# Design review: a minibinder against bacterial dihydrofolate reductase

The target was bacterial dihydrofolate reductase.

Target sequence: MKHPEITLVLARASNNIIGNKDRLPWHIPADMRHFKQITKGRPMIMGRKTFDSLPGLLEGRRHIVMTRDTEWEEDGAETAYNVQQALKIATSPHVYIIGGAEIYAMFLPMADRIELTEIHMDAMGDVSFDADLYDGFEEQKRESFPATDKIPAYDFVTLIRKEKPNNG

Starting binder sequence: QPPPTEEELLRLFRAFGDAWEAYRAAPDAVPPDEAPYNPAVRRARKVFNKAFAEFLDAFMNYPSQEEAERILERNAPSPEVLSLALL

Backbone model:
Amino acid sequence: MKHPEITLVLARASNNIIGNKDRLPWHIPADMRHFKQITKGRPMIMGRKTFDSLPGLLEGRRHIVMTRDTEWEEDGAETAYNVQQALKIATSPHVYIIGGAEIYAMFLPMADRIELTEIHMDAMGDVSFDADLYDGFEEQKRESFPATDKIPAYDFVTLIRKEKPNNG
Amino acid sequence: QPPPTEEELLRLFRAFGDAWEAYRAAPDAVPPDEAPYNPAVRRARKVFNKAFAEFLDAFMNYPSQEEAERILERNAPSPEVLSLALL
């Protein structure tokens, strides 16, 4: 079986904040629609805190939850204890990594694509993800949206992992 | 089965929002290390999850998804509730 395409899906503020007290520090409906369109029909791999932050099982998407707690289970969730198990359970040509910071860090080295929402503000929060997402990735697409009264400016950015340079 | 009316979609959306507020507040009444296992917190989460599932069913079966989203946007009690609904 070929390696699935692994895509990180995340929104990040200019100061690298991605969360505050187990919630997003911003509320951008267009980003939620974007997330849904990217992930619908495919497995989502996430940590327990991210799963607990969801209102419930999301339409048309499998929920693979990574945890170290062998006693943890929830109806509708598929439990994995490590990266290899999560990918084995997924059995899909495409999988989406939806957070949190620890889970992003685990999958970033093997990710093929990043669907990044750049949120153009400094956010207040207690969770950051400081990785340079452009290191080793090439920007394929960018859509920019101006600030409104209640929503900061943001961009949807697609990043694709670069091939190693050929020096020969 | 007939499709949901705007009135029914809004009733379920409001119930979902109310259940979220109750669930969001539930951990405040217990020690943080107890909260994931506390029966009252777990009950509030189940109520919230059920309210979401019922709302989602109505939302998915509404005749026009574009119109359903506009109805939510006009009537959301907070940006947070709207964002949760659109996931």

Every structure and effect reported here came from computational prediction, not from measurement.

## 1. N49D

In the N49D mutant, the predicted bond with the target was weaker than in the starting design, which served as the reference until a mutant improved on it. N49, on the binder's second helix, had hydrogen-bonded to the backbone of target P55, whereas D49 only grazed that proline. Aspartate lacks asparagine's amide donor, which may explain the loss. Binder R45 also moved its hydrogen bond from the backbone of target D52 to that of P55, and binder F16 lost touch with P55.

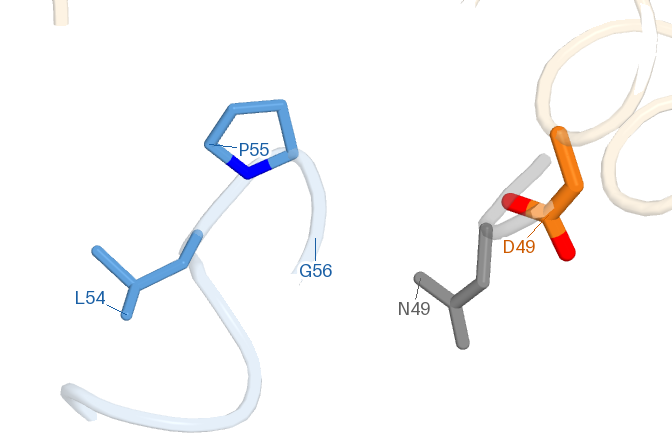
N49D beside target L54, P55 and G56, with the old side chain in gray, the new one in orange and target residues in blue. Each close-up shows one of several predicted models, with close polar atoms joined by dashes; a bond that most other predictions lack is treated as absent in the text.

## 2. E69S

With E69S, the binder's predicted affinity for the target fell. E69, on helix 3, had rested against target R33 and formed a salt bridge with it, while serine made no lasting contact. A new hydrogen bond from binder Y23 to the backbone of target D52 apparently did not make up for the missing charge pair.

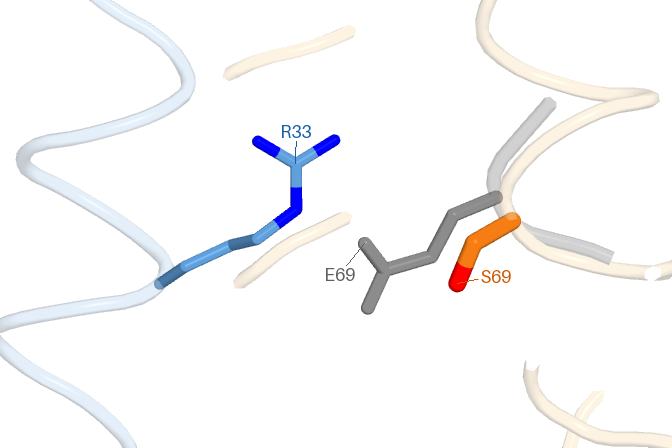
E69S shown with target R33.

## 3. N49F

N49F was evaluated, and this binder was predicted to bind far more weakly than the reference. The ring lay against target P55 and G56 but could not keep the hydrogen bond to the P55 backbone. Meanwhile, binder R45 traded its bond to the backbone of target D52 for a salt bridge with that residue. Together with N49D, this suggested that a small, neutral amide suited the position better than charge or bulk.

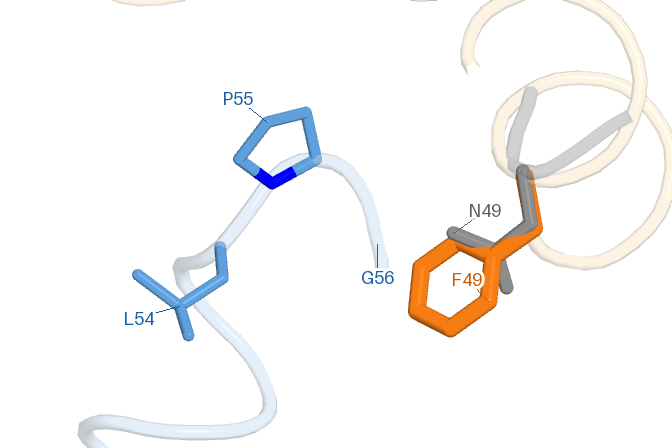
N49F shown with target L54, P55 and G56.

## 4. L87N

Taken on its own, L87N appeared to disfavor binding strongly in the prediction. The binder's last residue had nestled among target M32, F35, P55 and L58, with its backbone hydrogen-bonded to target R61. The mutant could not be placed reliably, so its contacts were unknown. A polar amide was probably a poor match for that hydrophobic patch.

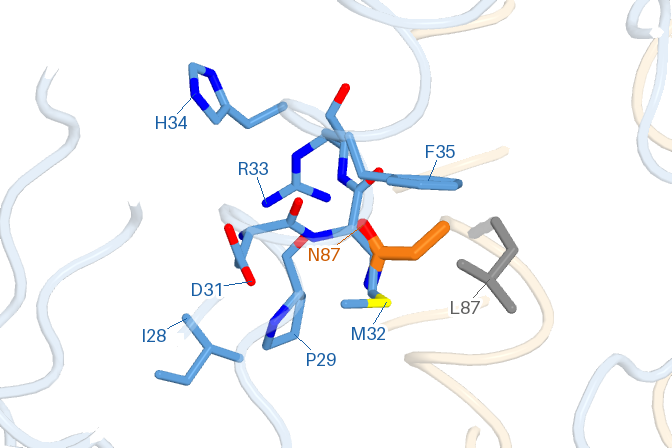
L87N laid onto the reference pose, with target I28, P29, M32, F35 and their neighbors.

## 5. E80S

In the E80S mutant, the binder's modelled hold on the target was weaker. E80, on helix 4, had formed a salt bridge with target R23 and leaned on target H27. Serine kept only the H27 contact. The mutation removed both charge and side-chain length, so the loss could not be assigned to the salt bridge alone.

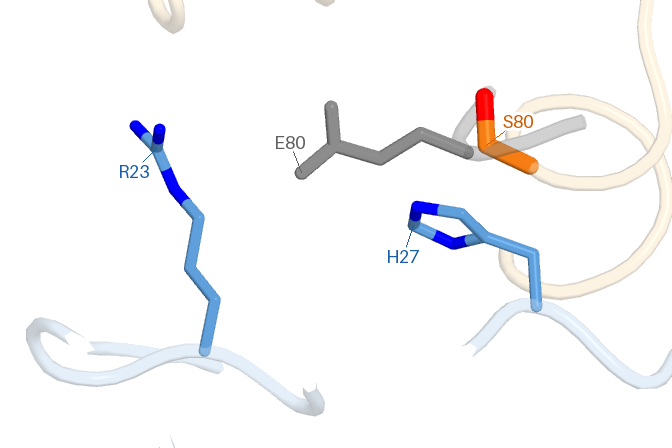
E80S shown with target R23 and H27.

## 6. R45E

In the R45E mutant, the computed association with the target was far weaker than in the reference. R45, on helix 2, had lain against target D52 and donated a hydrogen bond to its backbone. No dependable arrangement emerged for the mutant. Glutamate cannot donate that bond, and its charge would plausibly be repelled by target D52 and E74.

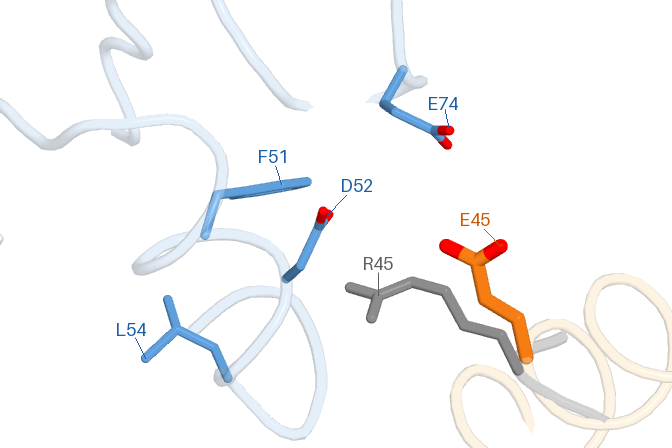
R45E laid onto the reference pose, with target F51, D52, L54 and E74.

## 7. R45Y

With R45Y, the expected affinity dropped, though less severely than with R45E. Tyrosine only brushed target F51, D52 and L54, and the hydrogen bond to the D52 backbone was gone. Both substitutions pointed to a preference for arginine's long, flexible chain and positively charged, hydrogen-donating tip.

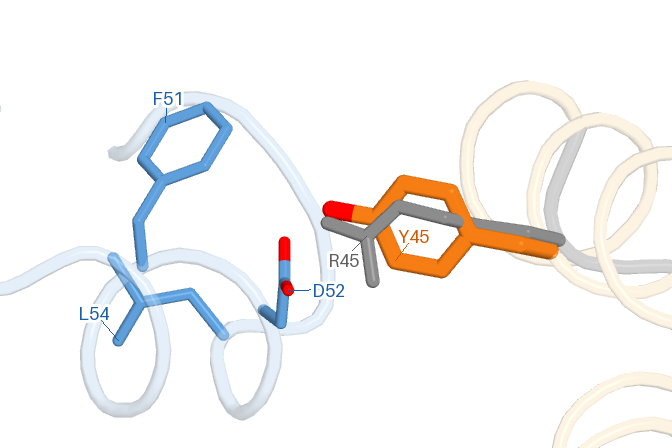
R45Y shown with target F51, D52 and L54.

## 8. L84E

When L84E was evaluated, the binder was predicted to bind far more weakly than the reference. L84, on helix 4, had sat against target P55, and the mutant's position on the target was too uncertain to read contacts from. The likely cost was bringing a charged group, which prefers water, next to the nonpolar proline ring.

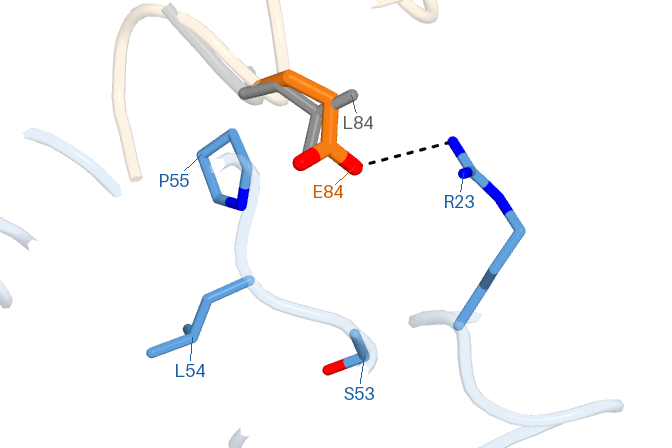
L84E shown with target R23, S53, L54 and P55.

## 9. L56F

By itself, L56F appeared to weigh heavily against predicted binding. At this helix 2 position, leucine and phenylalanine both touched target E59, so the contacts did not explain the size of the drop. The larger, stiffer ring may have been hard to accommodate.

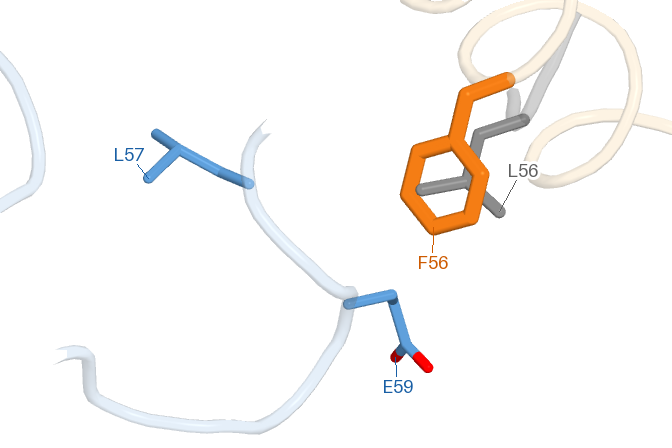
L56F shown with target L57 and E59.

## 10. F52W

In the F52W mutant, the binder's predicted hold on the target was stronger. Tryptophan preserved this helix 2 position's packing against target P55, G56 and L58 and added a hydrogen bond to the backbone of target L57. The indole NH, a donor that phenylalanine lacks, probably supplied the gain by pairing with an available backbone carbonyl. F52W was carried forward in the new reference.

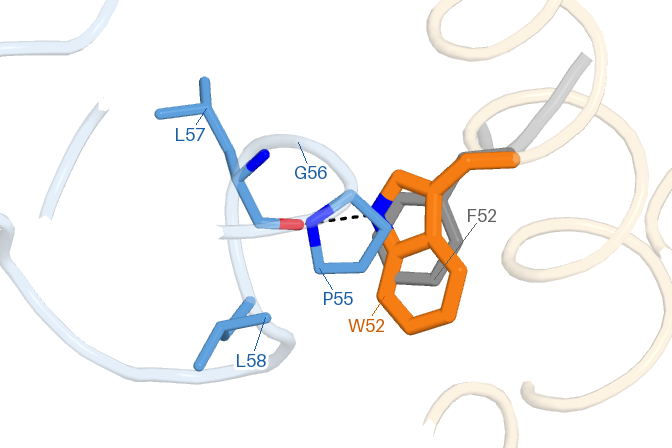
F52W shown with target P55, G56, L57 and L58.

## 11. M60K

In the M60K mutant, the modelled bond with the target was weaker than in the F52W reference. Lysine, on helix 2, kept methionine's contact with target E59 and added a salt bridge to it. Elsewhere, binder L84 gained contact with target P55, but binder W20 came away from target R23 and binder L56 from E59. In this background, those losses may have outweighed the new charge pair.

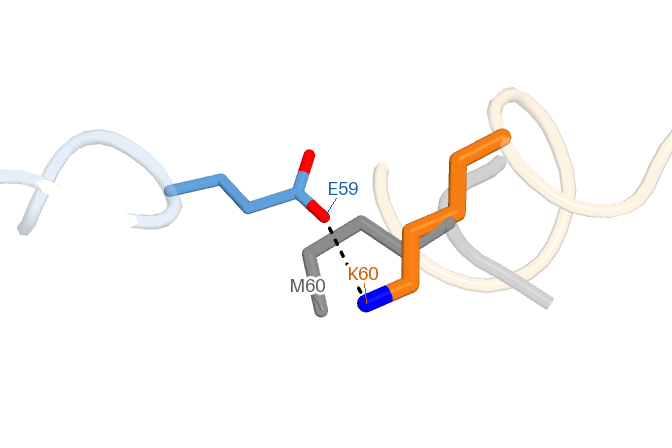
M60K shown with target E59.

## 12. L82F

With L82F, the computed affinity for the target rose. Both side chains at this helix 4 position rested on target P29. Binder Y23 gained a hydrogen bond to the backbone of target D52, while binder E73 lost its salt bridge to target R33. Aromatic faces often stack well on proline, which could account for the gain, although the contacts did not settle it. L82F joined F52W in the reference.

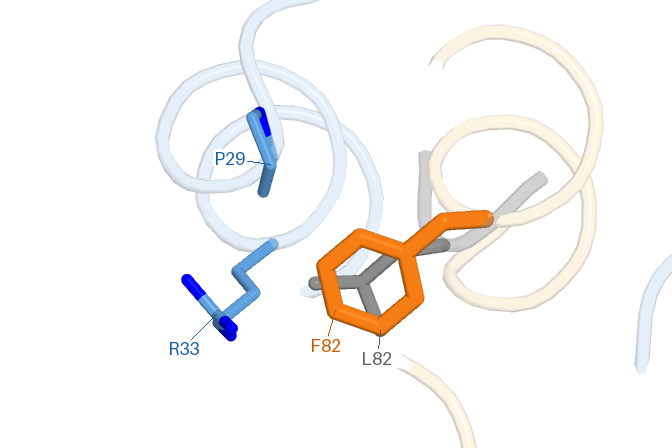
L82F shown with target P29 and R33.

## 13. Y37F

Y37F was evaluated, and this binder was expected to bind about as strongly as the reference. Y37, in a binder loop, had packed against target D69 and hydrogen-bonded to it. Without the hydroxyl, the ring scarcely reached D69. That bond seemed to contribute little, perhaps because water could replace it. The reference kept Y37.

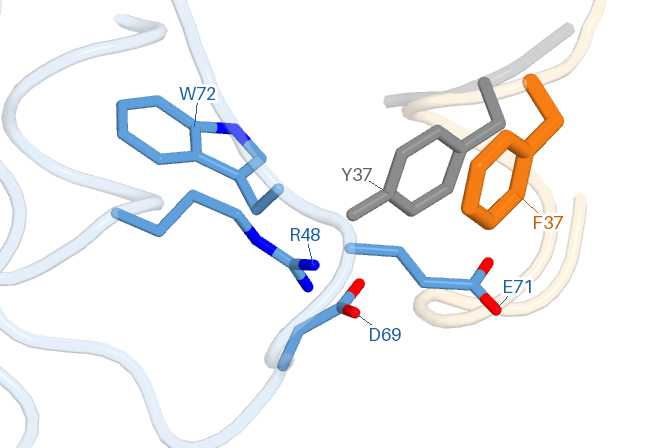
Y37F shown with target R48, D69, E71 and W72.

## 14. F48L and M60K

Taken together, F48L and M60K appeared to favor binding in the prediction. On helix 2, L48 met target P55 as phenylalanine had, and K60 again added a salt bridge to target E59. Binder W20 and L84 both gained contact with P55, and binder R45 gained a hydrogen bond to the backbone of target L54.

The smaller leucine may have let its neighbors close around the proline. However, F48L was never tried alone, and M60K had been unfavorable in an earlier background, so neither could take the credit separately. Both were carried into the reference.

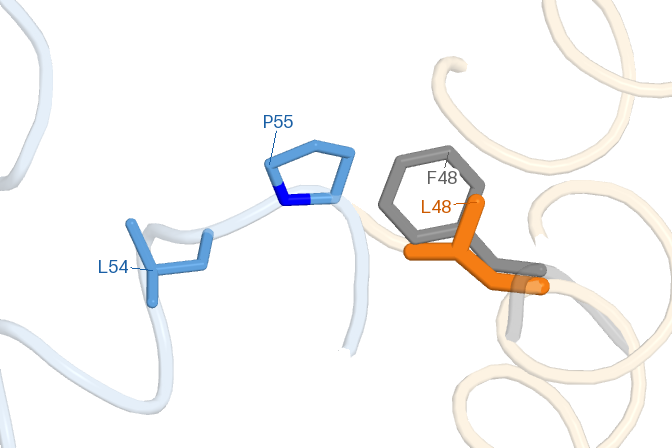
F48L shown with target L54 and P55.

## 15. R42E and L48F

In the mutant combining R42E with the reversion L48F, the binder's predicted hold was weaker. R42, on helix 2, had formed a salt bridge with target E74. Glutamate found no stable partner, and binder K46 paired with E74 instead. F48 still lay against target P55, but binder W20 shifted from P55 to target R23. Binder Y23 and Y37 lost their hydrogen bonds to the target, while binder N49 regained its bond to the P55 backbone. Charge repulsion, renewed crowding or both could have been responsible.

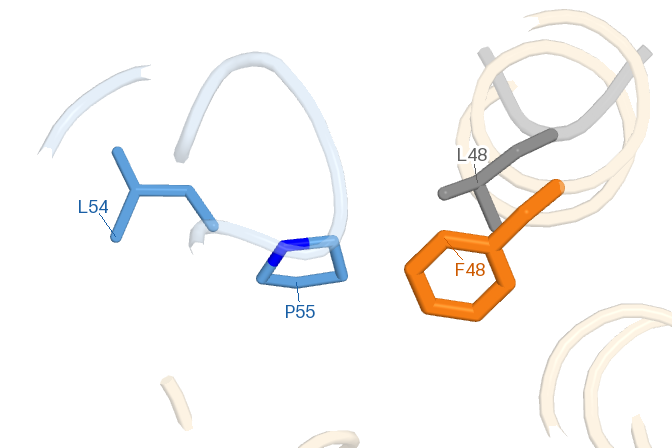
L48F shown with target L54 and P55.

## 16. E80Q

In the E80Q mutant, the computed bond with the target was about as strong as in the reference, which kept E80. Glutamine lost the salt bridge to target R23 but stayed against target H27. Binder W20 and L86 picked up contacts with target S53 and M32, respectively. Set beside E80S, this suggested that side-chain length mattered more than charge, although the two mutants had different backgrounds.

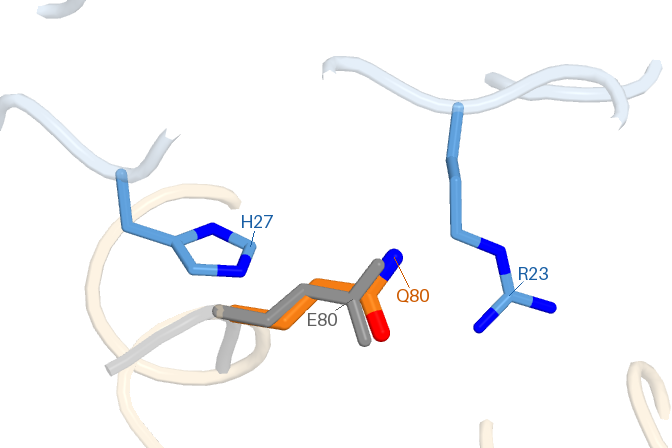
E80Q shown with target R23 and H27.

## 17. P32D

With P32D, the predicted affinity stayed roughly where it was. P32, in a binder loop, had made no consistent contact. Aspartate formed a salt bridge with target K49 and, through its own backbone, a hydrogen bond to target R48. Binder V30 also settled against target D22, K49 and D52, while binder Y37 lost its bond to target D69. The cost of ordering a more flexible loop may have offset the new contacts, and the mutation was not kept.

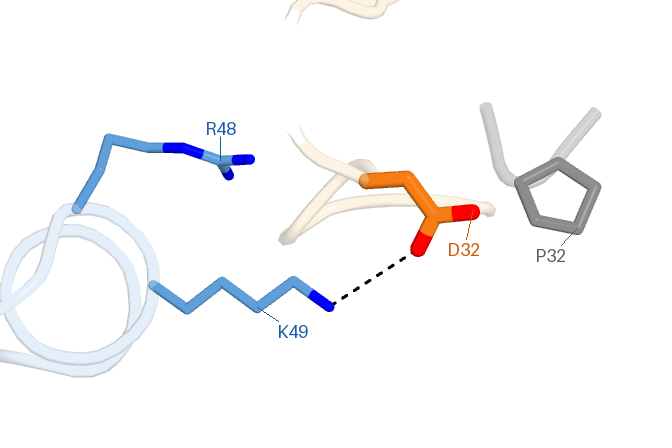
P32D with the old binder laid onto the new pose, shown with target R48 and K49.

## Final design

The best design was mutant 14, which carried F48L, F52W, M60K and L82F. It was predicted to bind far better than the starting design, and its interface was modelled with confidence.

Final binder sequence: QPPPTEEELLRLFRAFGDAWEAYRAAPDAVPPDEAPYNPAVRRARKVLNKAWAEFLDAFKNYPSQEEAERILERNAPSPEVFSLALL

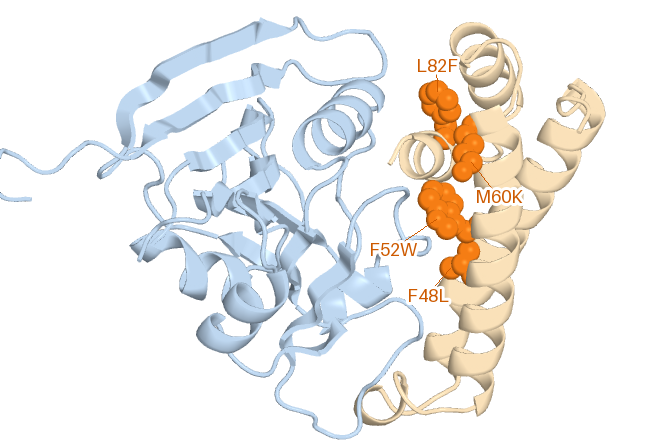
The whole final complex, with the target in pale blue, the binder in pale orange and side chains that differ from the start as orange spheres.

## What this target wanted from a binder

The predictions favored a nonpolar surround for target P55, supplied by binder F16, W20, L48, W52, L84 and L87, with L87 also reaching target M32, F35 and L58. Beside that cluster, they favored hydrogen-bond donors facing the target's backbone: tryptophan at binder position 52 for target L57, and arginine at 45 for target D52 and L54. Against target P29, phenylalanine at binder position 82 did better than leucine.

Among the polar contacts, they favored glutamate at binder position 69 opposite target R33, and a long side chain, glutamate or glutamine, at 80 beside target H27. Binder L48 and K60 were supported only as a pair, and the value of binder R42 opposite target E74 was never isolated.

The changes to avoid in the binder were polar or charged replacements for L84 and L87, glutamate or tyrosine at 45, and phenylalanine at 56. Asparagine at 49 also outperformed aspartate and phenylalanine, even though its hydrogen bond was absent from the final model. Adding or removing polar contacts at binder loop positions 32 and 37 made little difference to predicted binding.